# A helical minibinder on the UPF0235 protein from Thermovibrio

The starting design was a 76-residue minibinder that laid two helices against its target, the Thermovibrio UPF0235 protein C7457_0138.

Target sequence: MLQVRRRKEGIEIEVKLQPKASRNRVEKVEAGRLKVKVTVPPEGGKANKALIELLSKELKVPKSSISIVSGQTSRVKRVLIEDIDFAYLQKKLGVEVEEIS

Starting binder: HPSYLSEEQMEAQRAEMEDFYQDYIEDFEEEAGEDAEDPEVQRLIRRLAKEKAHDVYLEYYGFSDEIIEELMRYLP

In silico complex, binder last:
């Protein structure tokens, strides 16, 4: 199950990012985190930008509503998605969520 | 990042490196499709996955070459 945190602005999830992958894809849940592949290299913030773009497309939300709140230089990142609820997240990603503190 | 890790830190990082390496193995196997069953293709996949993992660890996480080489020493 994808572990999610409620925030006043929206929902926070953990993402495990794989840069320099063969394709851009939101994968499955792995150890409570959303695994995401991007083709671009990590340097210069390119992988972070590609992550935001891919999540924006998958969730059908504006890029401006998605921010990386920690882990900018780590493969495990905390990502805030504003103005959505748990049901929307479950529907768009096709995963079950578990609220944690 | 430090040029030295304790034994416990090295063990934790070795597990992380193996997980990271397996991510690239799976990615290359998916790309190879049925050819992934060929032992020659498997040898190539392992070599390429090690190169990818090394590059990302160096560039993204900032470990030294010496530490990365030690973390990768026992990868299959």
């Amino acid at each position: 199950m994808l572990q999610v945190r409620r925030r006043k602005e929206g929902i926070e999830i953990e993402v495990k990012l794989q840069p320099k992958a063969s394709r851009n894809r939101v994968e499955k849940v792995e150890a409570g985190r959303l695994k995401v592949k991007v083709t671009v290299p990590p340097e210069g913030g390119k992988a972070n930008k590609a992550l935001i773009e891919l999540l924006s497309k998958e969730l059908k939300v504006p890029k401006s509503s998605i921010s990386i709140v920690s882990g900018q230089t780590s493969r495990v990142k905390r990502v805030l998605i504003e103005d959505i609820d748990f049901a929307y997240l479950q529907k768009k990603l096709g995963v079950e969520v578990e609220e944690i503190s | 990042h430090p040029s030295y890790l304790s034994e416990e830190q090295m063990e934790a990082q070795r597990a992380e490196m193996e997980d990271f390496y397996q991510d690239y193995i799976e990615d290359f196997e998916e790309e190879a499709g049925e050819d992934a069953e060929d032992p020659e293709v498997q040898r190539l996949i392992r070599r390429l996955a090690k190169e990818k993992a090394h590059d990302v660890y160096l560039e993204y996480y900032g470990f030294s070459d010496e530490i990365i080489e030690e973390l990768m020493r026992y990868l299959p």

The first helix presented a row of acidic side chains to target lysines and arginines, including Lys16, Lys37 and Arg75. The second lay against the target loops carrying Pro19, Pro42 and Ser74. All structures and outcomes here were computed, with no affinity measurement behind them. Each round made replacements in the baseline, the best design up to that point.

## The first helix and the aromatic contacts

Round 1 combined Glu16Arg and Glu30Ala. Binder Glu16 had formed a salt bridge with target Arg75, and binder Glu30 with target Arg23, Arg25 and Lys37. The variant was predicted to bind worse and could not be docked with confidence. Removing acids and adding an arginine probably suited this basic surface poorly.

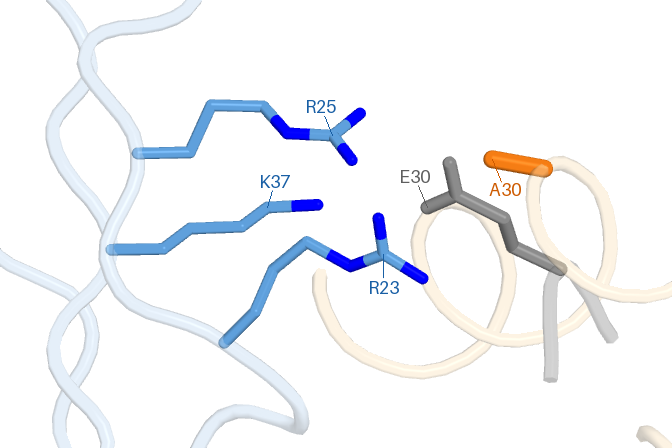
Glu30Ala beside target Arg23, Arg25 and Lys37, with the old side chain gray, the new one orange and target residues blue. Each close-up shows one of several predicted models, with close polar atoms joined by dashes; a bond that most other predictions lack is treated as absent in the text.

Round 2 made Phe20Met and Tyr24Phe. The phenylalanine had rested on target Arg75, while the tyrosine lay against target Gln18 and hydrogen-bonded to the Pro19 backbone. The pair scored below the baseline, with no reliable placement. Losing either the ring at 20 or the hydroxyl at 24 could have been responsible.

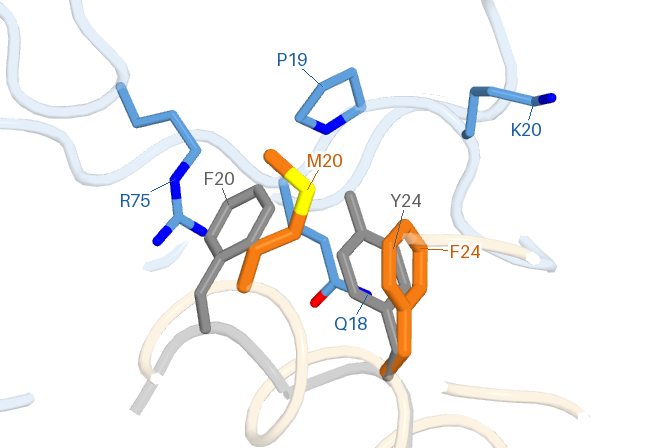
Tyr24Phe and Phe20Met with target Gln18, Pro19, Lys20 and Arg75.

Round 3 brought Asp23Tyr, Asp27Leu and Tyr60Phe. On the target, Asp23 had paired with Lys16, Lys35 and Arg75, and Asp27 with Ser22 and Lys37. Tyr60 had hydrogen-bonded to the target's Ser74 backbone and Lys77. Together the replacements were computed to be unfavorable, and the binding mode became uncertain. Each removed a polar group with a partner, so the blame could not be assigned.

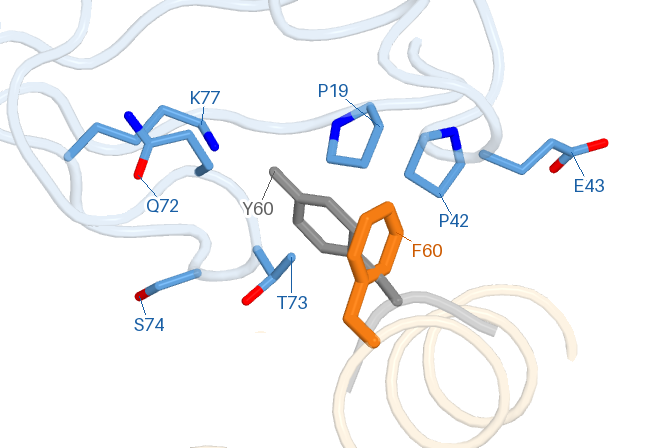
Tyr60Phe, overlaid on the earlier pose, near target Pro42, Thr73, Ser74 and Lys77.

## The edges of the interface and its central aspartates

Round 4 introduced Glu30Gln, His54Phe and Glu59Pro. Binder Glu30 had held the salt bridges described above, His54 had no steady target contact, and Glu59 sat close to the like-charged target Glu43. The modelled interface improved greatly, and all three were carried forward.

Gln30 hydrogen-bonded to target Lys37, Pro59 packed against target Pro42 and Glu43, and Phe54 made no lasting contact. Binder Glu31 now paired with target Arg23, although Tyr60 lost its bond to target Lys77. Relieving repulsion at 59 while adding a nonpolar contact was a plausible benefit, but no replacement was tested alone.

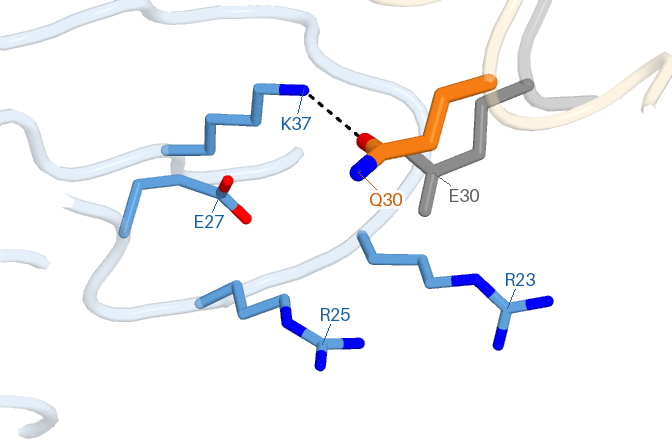
Glu30Gln among target Arg23, Arg25, Glu27 and Lys37.

Round 5 tested Asp27Leu by itself. The aspartate had hydrogen-bonded to both the side chain and backbone of target Ser22 and formed a salt bridge with Lys37. This variant scored far below the baseline and found no convincing pose. Leucine is similar in size but can make none of those bonds, which likely explained the loss.

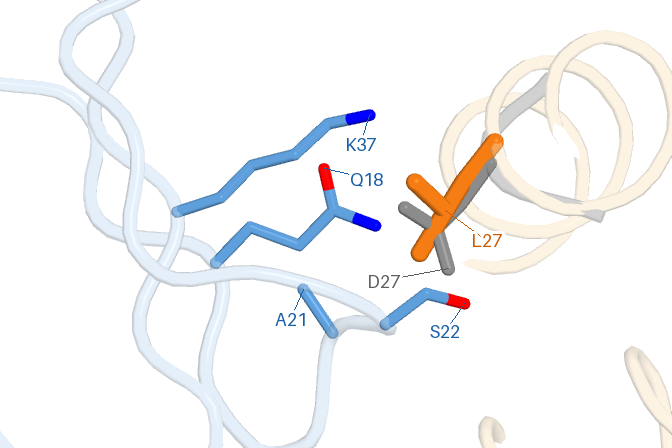
Asp27Leu, superposed on the earlier pose, with target Ala21, Ser22 and Lys37.

Round 6 joined Asp23Tyr, Val56Lys and Tyr60Gln. Asp23 had bridged its basic partners, Val56 had touched target Pro19 and Lys20, and Tyr60 had nestled among target Pro19, Pro42 and Thr73 through Arg75. The set was expected to hurt considerably, and no dependable complex emerged. Lost charge pairing, lost ring packing and a new lysine beside target Lys20 were all possible causes.

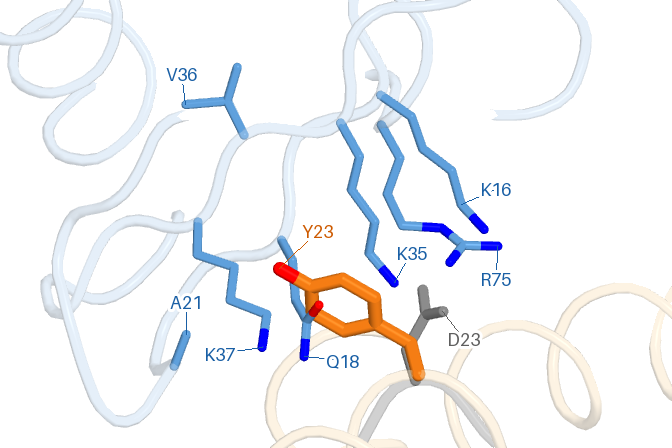
Asp23Tyr, placed on the earlier pose, facing target Lys16, Gln18, Lys35 and Arg75.

## Around the target's Lys20 loop

Round 7 made Glu31Ser, Asp55Trp and Pro59Tyr. Glu31 had paired with target Arg23, Asp55 with target Lys20, and Pro59 had leaned on target Pro42 and Glu43. Predicted binding was much worse, with the binder's position unresolved. The variant gave up salt bridges and added bulky rings, either of which might have unseated it.

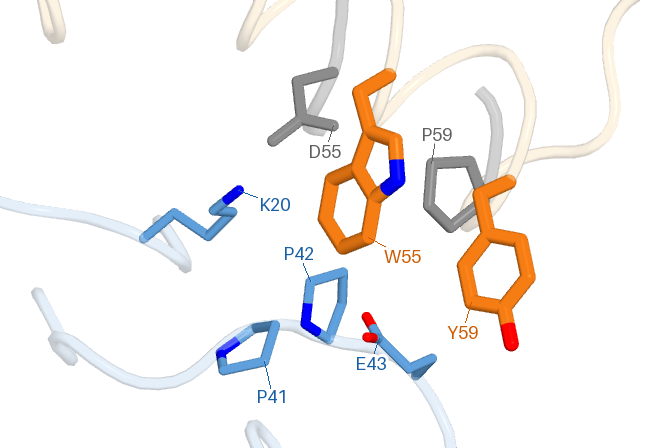
Asp55Trp and Pro59Tyr near target Lys20, Pro41, Pro42 and Glu43.

Round 8 paired Asp35Glu with Lys52Arg. Asp35, in a binder loop, had no steady target contact, whereas Lys52 lay against target Lys20 and hydrogen-bonded to its backbone. The result scored above the baseline, and both replacements were kept. Arg52 preserved those contacts despite the nearby like charge, and Glu35 remained unengaged. Binder Asp55 gained packing on target Lys20, as did Asp27 on target Lys37. Arginine's broad guanidinium may have held the loop better, though its effect was not isolated.

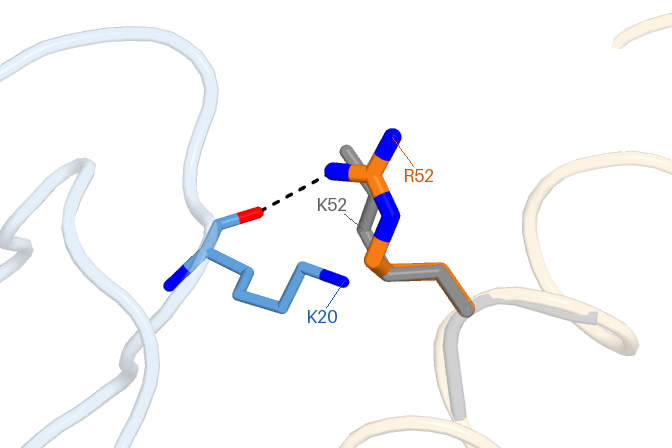
Lys52Arg next to target Lys20.

## The Arg75 and Ser22 contacts

In round 9, Phe20Leu replaced the ring lying on target Arg75. The modelled interface deteriorated sharply. Leucine still touched Arg75, while binder Glu31 lost its packing on target Arg23. An aromatic face can stack on a guanidinium and offer a cation–π interaction, which an aliphatic chain presumably could not match.

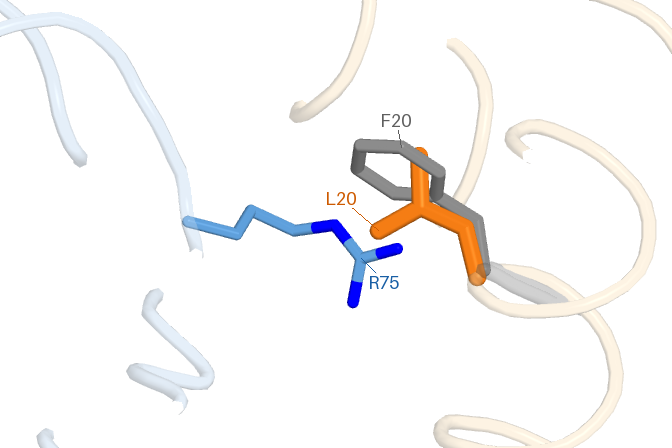
Phe20Leu against target Arg75.

Round 10 combined Asp23Glu, Asp27Phe and Asp55Tyr. These aspartates had engaged, respectively, the target's cluster of Lys16, Lys35 and Arg75, its Ser22 and Lys37, and its Lys20. The combination was computed to be strongly unfavorable, without a trustworthy pose. Losing the carboxylate at 27 may have been enough, so this said little about glutamate at 23.

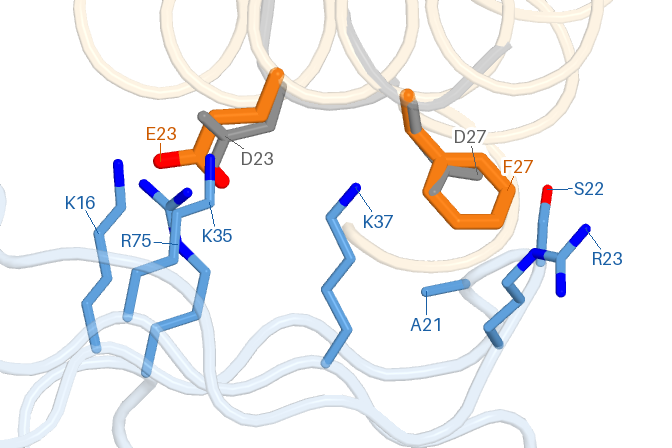
Asp23Glu and Asp27Phe, mapped onto the earlier pose, with target Lys16, Ser22, Lys35, Lys37 and Arg75.

Round 11 tried Asp27Ser, again changing the link between target Ser22 and Lys37. It was predicted to bind far worse and had no well-defined placement. Since a small polar residue fared poorly, as leucine had, the site probably needed the carboxylate's charge and geometry.

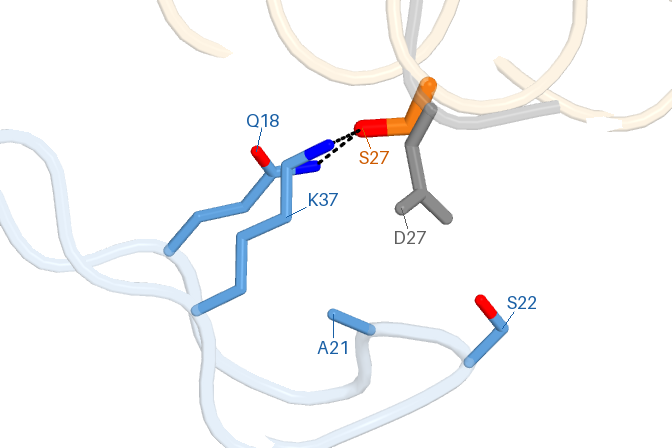
Asp27Ser with target Gln18, Ala21, Ser22 and Lys37.

## The second helix and the flanking acids

Round 12 made Leu58Arg at a second-helix position with no steady target contact. It was expected to help and entered the baseline. The arginine did not engage the target either, and binder Asp55 lost its packing on target Lys20. The contacts did not explain the gain.

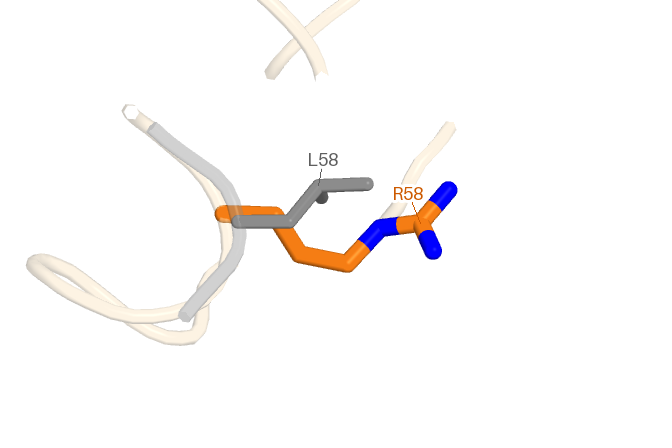
Leu58Arg, with no target residue near enough to draw.

Round 13 introduced Asp19Lys and Glu31Pro. Asp19 had formed salt bridges with target Lys16 and Arg75, and Glu31 with target Arg23. The pair scored below the baseline. Lys19 only grazed Arg75, Pro31 had no stable contact, and binder Gln30 lost its bond to target Lys37. The missing charge pairs likely mattered, and proline may also have disturbed the helix.

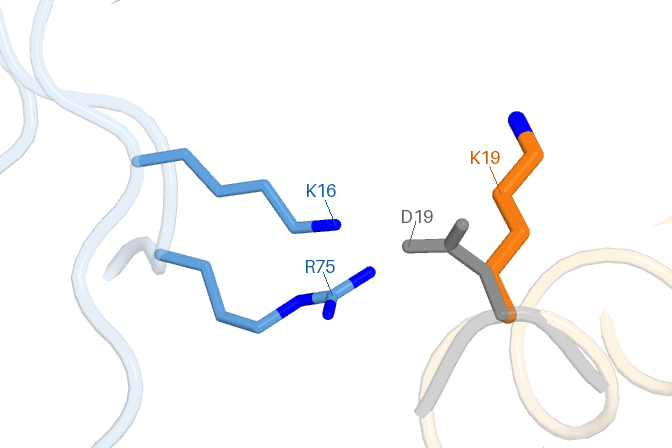
Asp19Lys beside target Lys16 and Arg75.

## The stack on Arg75 and its surroundings

Round 14 combined Phe20Leu, at the contact with target Arg75, and Arg52Lys, at the contact with target Lys20. The modelled interface deteriorated markedly. Leu20 still met Arg75, and Lys52 kept the backbone hydrogen bond but not the packing. Salt bridges from binder Asp23 to target Lys16 and binder Glu26 to target Lys37 disappeared. Given round 9, the leucine could have sufficed to cause this.

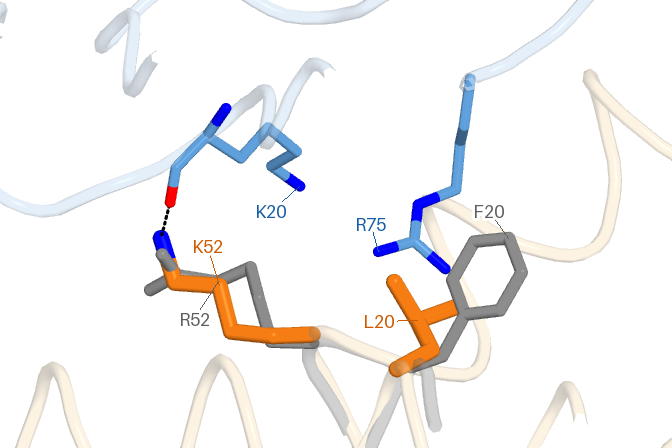
Arg52Lys and Phe20Leu with target Lys20 and Arg75.

Round 15 applied Phe20Leu alone, removing the ring from target Arg75 in the baseline that now carried Arg58. Predicted binding was far worse. Leucine stayed in contact and binder Glu31 gained a hydrogen bond to target Ser22, but the same Asp23 and Glu26 bridges were lost. This suggested that the ring also helped position the first helix.

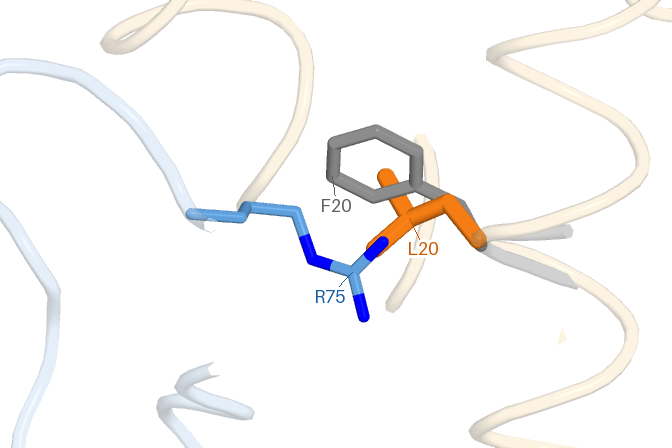
Phe20Leu alongside target Arg75.

Round 16 made Asp19Leu and Phe20Leu, changing neighbors that had both contacted target Arg75, with Asp19 also reaching target Lys16. The variant scored far below the baseline. Leu19 made no steady contact, Leu20 remained on Arg75, and binder Glu26 traded target Lys37 for Lys28. Extra hydrophobicity apparently could not substitute for the acid and the ring.

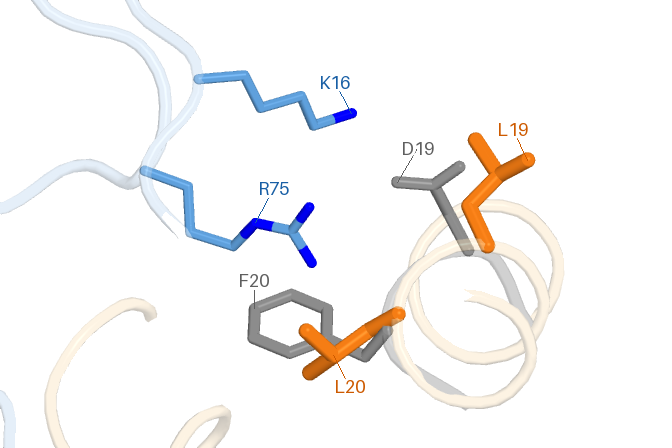
Asp19Leu and Phe20Leu near target Lys16 and Arg75.

Round 17 paired Arg52Lys with Tyr60Trp. Arg52 had lain along target Lys20, and Tyr60 in the pocket between target Pro19, Pro42 and the Ser74 loop. The replacements were computed to be highly unfavorable. Lys52 retained only its backbone hydrogen bond. Trp60 reached target Leu17 but left Thr73, and binder Pro59 came off target Pro42. The larger ring may have pried the helix away, although the lysine could have contributed.

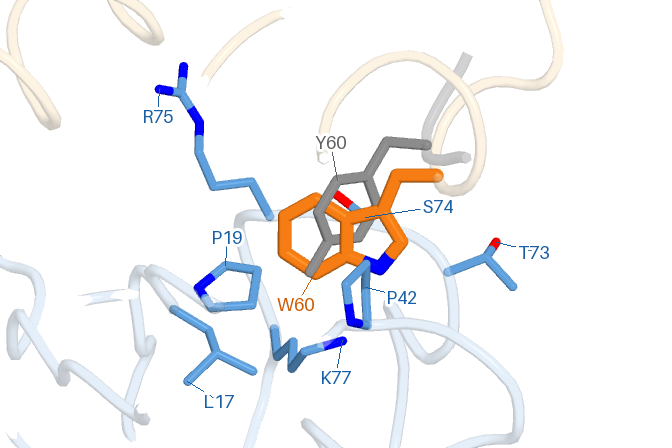
Tyr60Trp among target Leu17, Pro19, Pro42, Thr73, Ser74 and Arg75.

## What the target wants

The best design was the one from round 12, carrying Glu30Gln, Asp35Glu, Lys52Arg, His54Phe, Leu58Arg and Glu59Pro. It scored far above the start and had a confidently modelled interface.

Final binder: HPSYLSEEQMEAQRAEMEDFYQDYIEDFEQEAGEEAEDPEVQRLIRRLAKERAFDVYRPYYGFSDEIIEELMRYLP

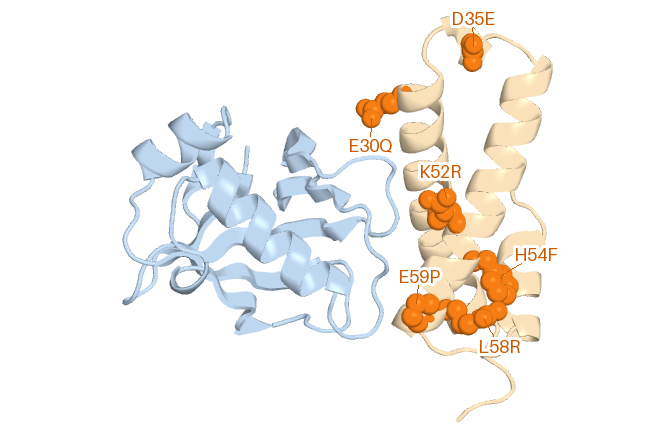
The whole final complex, with the target pale blue, the binder pale orange and side chains that differ from the start as orange spheres.

The predictions favored an acidic first helix with aromatic support. The clearest evidence, from single replacements, was for binder Asp27 linking target Ser22 and Lys37, and binder Phe20 lying on target Arg75. Grouped replacements also supported keeping the binder's acids at 16, 19, 23 and 31 opposite basic residues, and Tyr24 bonded to the target backbone. At 30, neutral glutamine was compatible with a large gain.

On the second helix, the favored designs surrounded the target's Pro19 and Lys20 with Arg52, Asp55 and Val56, set Pro59 near target Glu43, and fitted Tyr60 between the loops. Arg58 was favored without any direct contact. The predictions argued against aliphatic residues at 20 and loss of the carboxylate at 27. More tentatively, they disfavored positive charge facing target Arg75, an acid beside target Glu43, and larger rings at 55, 59 or 60.